Side-chain substitutions in a nanobody against a DUF86 protein

A tyrosine just past the end of a helix marks the site studied here, on a DUF86 domain-containing protein from Cyanophyceae. It begins a hydrophobic loop that continues through proline, leucine, isoleucine and another proline. The binder was a nanobody (VHH). All structures and binding effects described here were computed, and experiments would be needed to confirm them.

Target sequence: MPSRDWRLRLQDILESISEIEQRTKAMTFEEFAKNQTNIKAVLYDFIIIGEATRNVPKEIQSRYPLIPWRLMAGMRNVATHEYFQVNLSRAC

Starting nanobody: EVQLVESGGGLVQPGRSLTLSCAASGFTDSIAIMGWYRQAPGKQRELVAAIFKSIAFYADSVKGRFTISRDNAKNSIYLQMNSLRPEDTALYYCAAVDLRLLRNYWGQGTQVTVSS

Residues are numbered sequentially along each chain, without an antibody numbering scheme. In the starting model, the target loop from Y64 to P68 lay against all three of the nanobody's complementarity-determining regions (CDRs) and its framework residues Y37 and L47. Alongside it, the target's helical stretch from W6 to E21 met CDR3 at one end and CDR2 at the other. Each design carried one substitution in the nanobody and was compared with the reference, the best design up to that point, which at first was the starting sequence.

1. The substitution of N to W at position 104, in CDR3, was predicted to weaken binding. N104 had made a hydrogen bond to the backbone of target R63 and rested against target Y64. With tryptophan, the complex could not be modelled reliably. A bulky indole was probably a poor replacement for a small amide so close to the target's main chain.

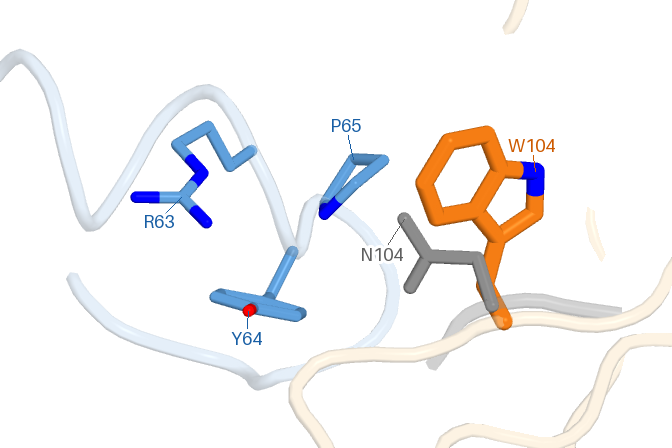
N to W at position 104, overlaid on the earlier pose, with the old side chain in gray, the new one in orange and target R63, Y64 and P65 in blue. In every panel, a dashed line is a polar contact in that particular model; a bond that most other predictions lack is treated as absent in the text.

2. Changing L to M at position 99, also in CDR3, left predicted affinity about the same. Leucine had touched target L14, and methionine reached both L10 and L14. Either nonpolar side chain seemed to suit these helix leucines, and the longer reach brought no evident benefit. L99 was kept.

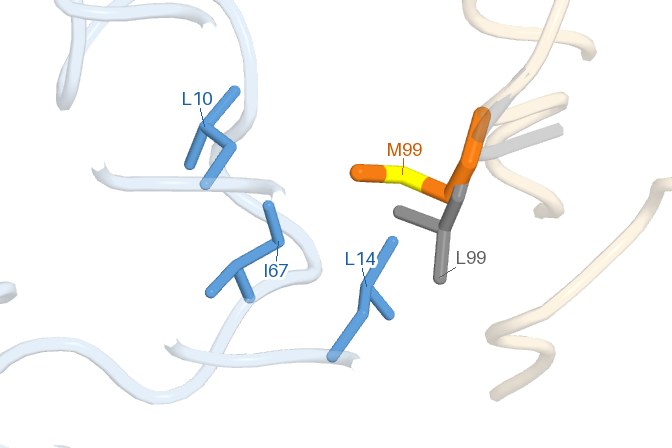
L to M at position 99, with target L10, L14 and I67.

3. The design with K to R at position 53, in CDR2, matched the reference in silico. Lysine had lain against target S18 and E21. Arginine stayed against E21 and formed a hydrogen bond to S18. Both offered a long, positively charged side chain near a glutamate, which may explain the tie. K53 remained.

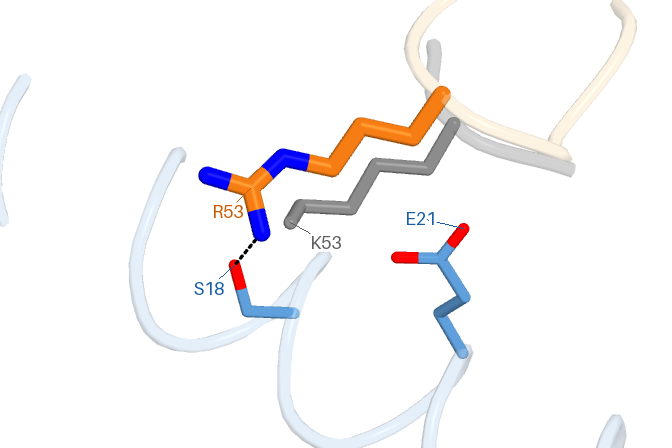
K to R at position 53, beside target S18 and E21.

4. Predicted affinity was lower with N to I at position 104. No dependable pose emerged, but an isoleucine side chain cannot supply the hydrogen bond that asparagine made to the backbone of target R63. Since two hydrophobic residues of different sizes had both fallen short, the position appeared to favor a small polar group.

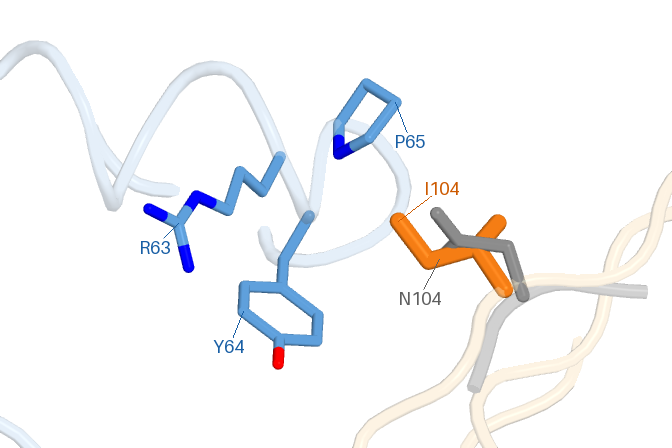
N to I at position 104, near target R63, Y64 and P65.

5. Substituting L to F at position 102, in CDR3, made no appreciable difference to predicted binding. Leucine had contacted target W6, R7, L10 and Y64. Phenylalanine kept the first three, along with the hydrogen bond from its own backbone to Y64, but no longer packed against that tyrosine. Elsewhere, binder A32 reached target L14 and binder F52 reached target P68. The changes apparently balanced, and the reference stood.

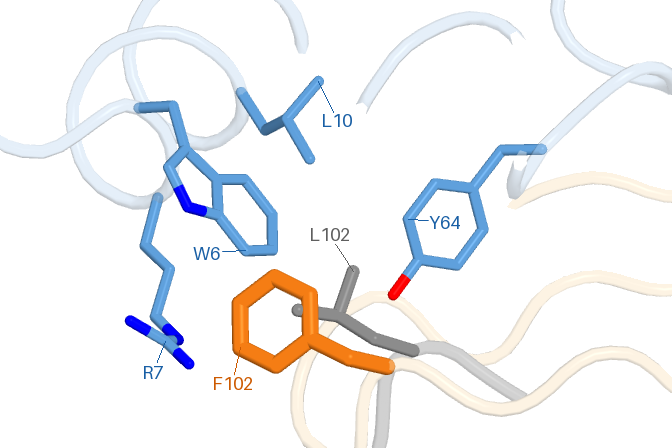
L to F at position 102, among target W6, R7, L10 and Y64.

6. With Y to W at position 58, in CDR2, the nanobody was predicted to bind about as tightly as before. Neither ring held a steady contact with the target, so the larger one presumably had little to add. Y58 was retained.

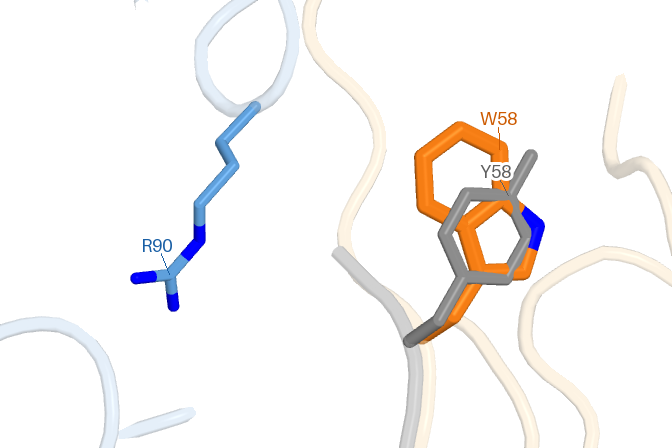
Y to W at position 58, shown with target R90.

7. The substitution of L to Y at position 102 was predicted to strengthen binding. Like phenylalanine, tyrosine lay against target W6, R7 and L10 and kept its backbone hydrogen bond to target Y64. Binder F52 and F57 also gained contact with target M72, which suggested a subtle change in how the nanobody sat. The hydroxyl had no identified partner, so the local contacts did not explain the advantage over phenylalanine. This design became the reference.

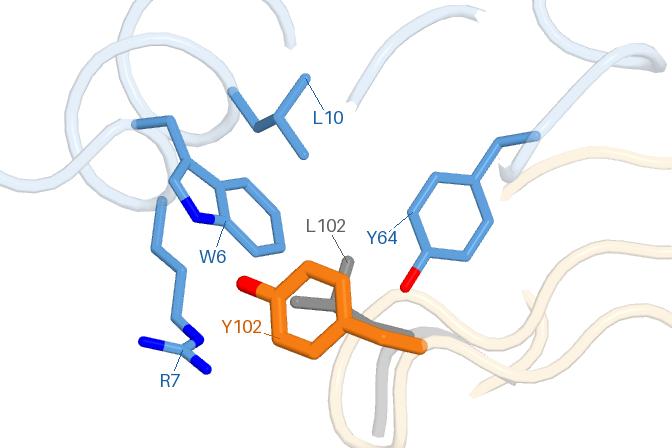
L to Y at position 102, with target W6, R7, L10 and Y64.

8. The design carrying L to E at position 99 underperformed in silico. Glutamate only grazed target L14, against which leucine had packed. Binder L101 picked up target L10 and L14 and made a backbone hydrogen bond to target Y64, but binder Y102 lost target W6 and R7, and binder F57 lost target M72. A charge seemed poorly tolerated on a hydrophobic patch that had accepted leucine and methionine alike.

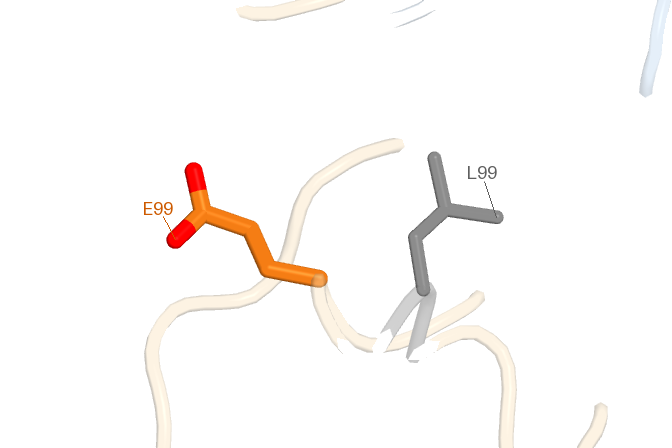
L to E at position 99, with the earlier binder overlaid on the new pose and no target residue near enough to be drawn.

9. After a change of Y to I at position 102, the nanobody was predicted to bind more weakly. Tyrosine had spanned target W6, R7 and L10, whereas the isoleucine variant could not be placed with confidence. A shorter side chain, branched near the backbone, may have been unable to cover the same surface.

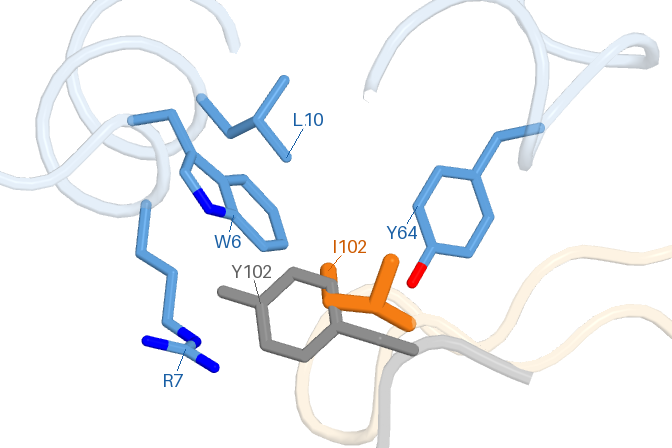
Y to I at position 102, overlaid on the earlier pose with target W6, R7, L10 and Y64.

10. Predicted affinity was far lower with V to Y at position 97, in CDR3. In the reference, valine sat against L66 of the target loop. The variant gave no trustworthy pose, leaving its contacts unknown. The likeliest explanation was that a long, rigid ring did not fit the space valine had occupied.

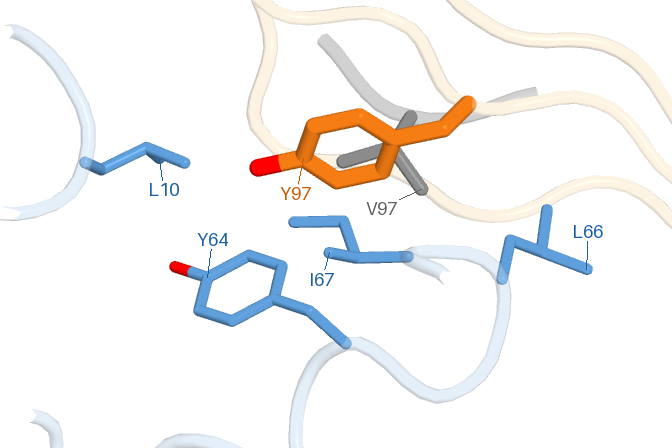
V to Y at position 97, with target L10, Y64, L66 and I67.

11. Substituting A to Y at position 50, in CDR2, was predicted to weaken binding greatly. Alanine's methyl group had already been touching target P68, and no convincing complex was found with tyrosine. With the target loop so close to the nanobody's backbone, the added bulk probably kept the two surfaces apart.

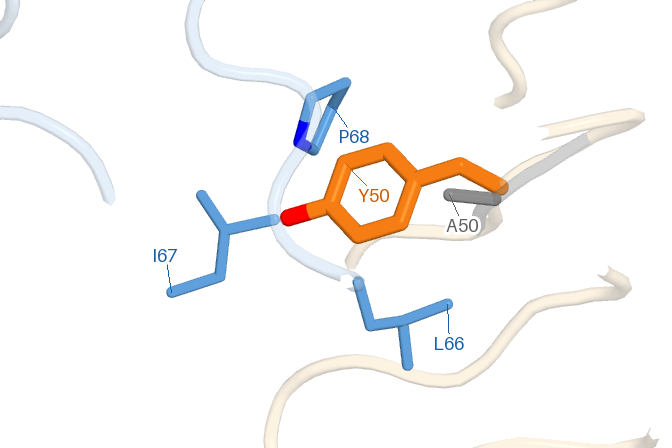
A to Y at position 50, overlaid on the earlier pose with target L66, I67 and P68.

12. The change of V to L at position 97 was roughly neutral in silico. Leucine exchanged valine's contact with target L66 for Y64 and I67. Meanwhile, binder F52 and F57 lost target M72, and binder N104 lost target Y64. The position thus seemed to tolerate a modestly larger aliphatic group, though it had not accepted tyrosine. V97 stayed.

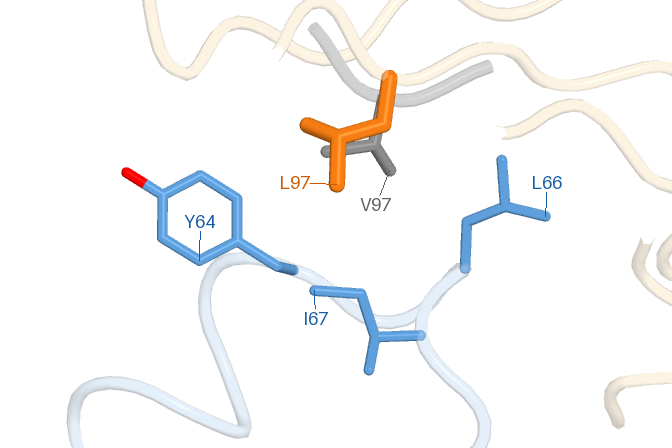
V to L at position 97, beside target Y64, L66 and I67.

13. With F to Y at position 52, in CDR2, the nanobody was predicted to bind more tightly. Phenylalanine had touched target I17, P68 and M72. Tyrosine instead lay along the target helix at L14 and I17, and binder F57 also gained contact with I17. No hydrogen bond to the new hydroxyl was identified, so the benefit may have come from better placement of the two rings. The new reference carried Y52 and Y102.

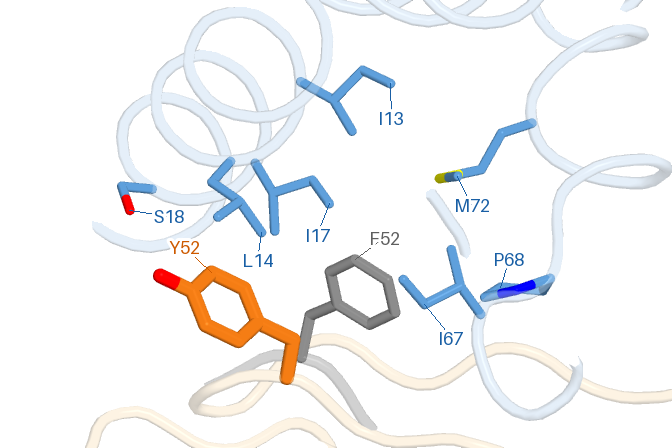
F to Y at position 52, among target residues including L14, I17, P68 and M72.

14. Changing Y to E at position 102 lowered predicted affinity. In the current reference, tyrosine contacted target W6, R7, L10 and Y64, with its backbone hydrogen-bonded to Y64. Glutamate replaced all of this with a salt bridge to R7. Binder L99 gained target Y64, but binder F57 lost target L71 and M72. The ion pair apparently could not make up for the lost packing and hydrogen bond.

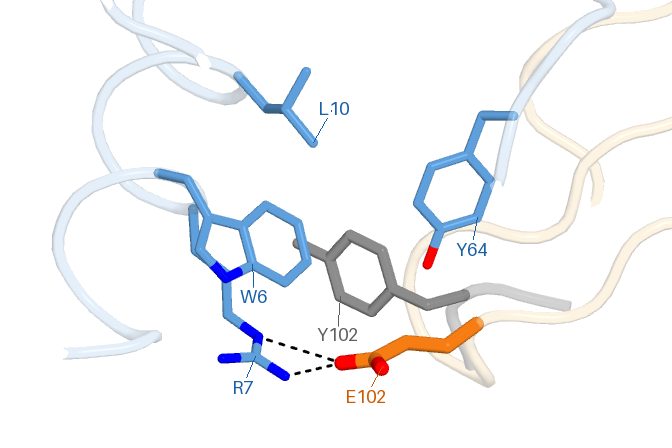
Y to E at position 102, with target W6, R7, L10 and Y64.

15. The design with I to F at position 33, in CDR1, outperformed the reference in silico. Phenylalanine preserved isoleucine's contacts with target L66 and I67 and extended to L14 and P68. Binder L99 gained target I67, while binder V97 lost target L66. The ring plausibly filled a hydrophobic space between the target's helix and loop. F33 was carried forward with Y52 and Y102.

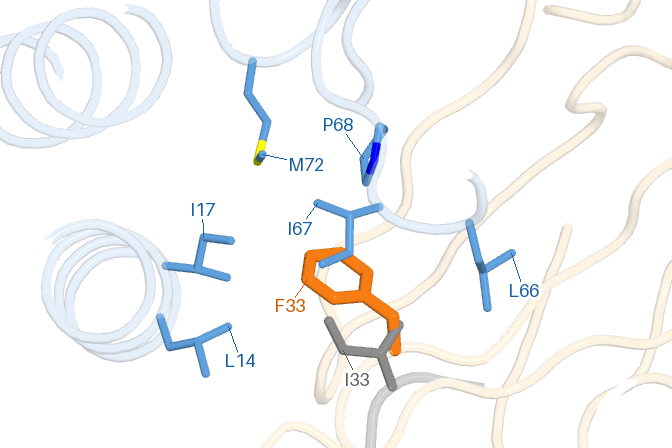
I to F at position 33, among target residues including L14, L66, I67 and P68.

16. A substitution of Y to L at position 52 was predicted to weaken binding. Leucine touched target L14 and I17 just as tyrosine had, so its own partners did not explain the result. Around it, binder K53 lost a hydrogen bond to target S18, and binder F33 and L99 lost target L66 and L14, respectively. Binder I31, V97 and Y102 gained contacts, evidently without compensating. The ring may have helped to position its neighbors.

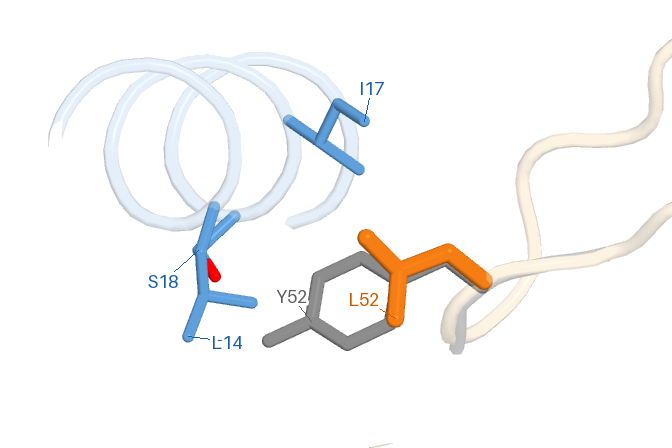
Y to L at position 52, beside target L14, I17 and S18.

17. The nanobody with G to Q at position 35, in CDR1, was predicted to bind far more weakly. Glycine had only brushed target L66. Glutamine formed a hydrogen bond to that residue's backbone, but the binding pose moved. Binder F33 lost target L66 and I67, and binder Y37 no longer packed against target P65, while new contacts formed with target I20, L71 and M72. The added side chain probably took up room that the target loop needed.

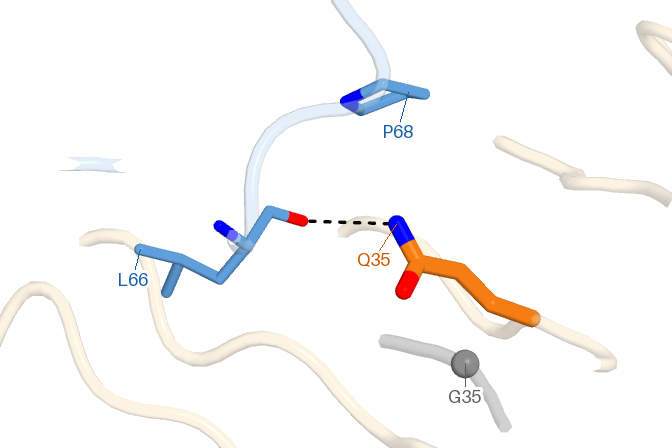
G to Q at position 35, with target L66 and P68.

18. Predicted affinity was essentially unchanged by A to G at position 56, in CDR2. Neither residue engaged the target consistently. The neighboring binder residue F57 traded target L71 for M75, apparently an even exchange of hydrophobic partners, and A56 was kept.

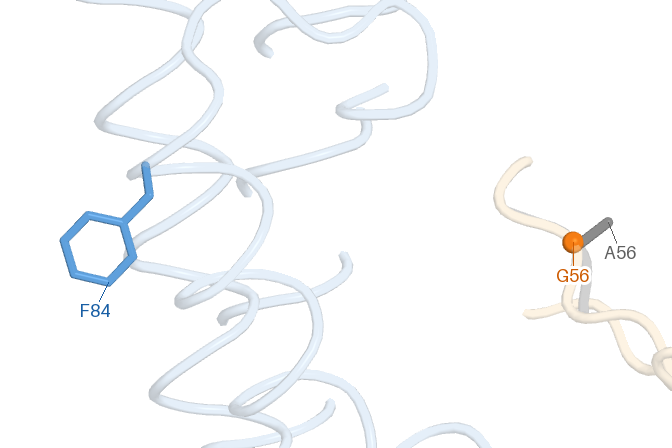
A to G at position 56, shown with target F84.

The best design overall was design 15, which combined I to F at position 33, F to Y at position 52 and L to Y at position 102. It was predicted to bind far more tightly than the starting nanobody, and its interface was modelled with moderate confidence.

Final nanobody: EVQLVESGGGLVQPGRSLTLSCAASGFTDSIAFMGWYRQAPGKQRELVAAIYKSIAFYADSVKGRFTISRDNAKNSIYLQMNSLRPEDTALYYCAAVDLRLYRNYWGQGTQVTVSS

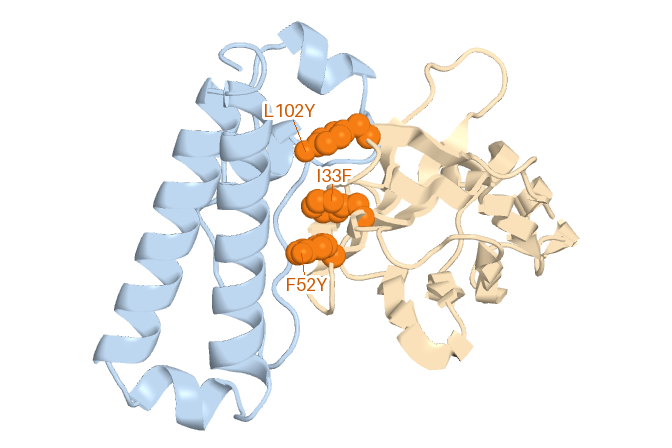
The final complex, with the target in pale blue, the binder in pale orange and the side chains that differ from the start as orange spheres.

Against this target, the predictions favored aromatic side chains at three binder positions. F33 bridged target L14 and the loop from L66 to P68, Y52 covered target L14 and I17, and Y102 met target W6, R7 and Y64. Tyrosine did better than phenylalanine at both 52 and 102, although no hydrogen bond from its hydroxyl accounted for this. Around these rings, the models favored a modest aliphatic residue at 97, such as valine or leucine, and leucine or methionine at 99. Binder L47, I55, F57 and A95 added further packing but were not varied.

Polar contacts completed the modelled interface. Asparagine was preferred at binder position 104, where it bonded to the backbone of target R63, and lysine or arginine served at 53 beside target S18 and E21. Binder Y37 bonded to the backbone of target P65, and binder S54 to target E21, though neither was tested by substitution.

The predictions argued against bulk where the target loop came close: glycine at binder position 35, alanine at 50 and valine at 97 fared far better than glutamine, tyrosine and tyrosine, respectively. They also disfavored glutamate at 99 or 102 and hydrophobic replacements at 104. On this largely nonpolar site, they favored keeping the packing intact over gaining a hydrogen bond or salt bridge at its expense.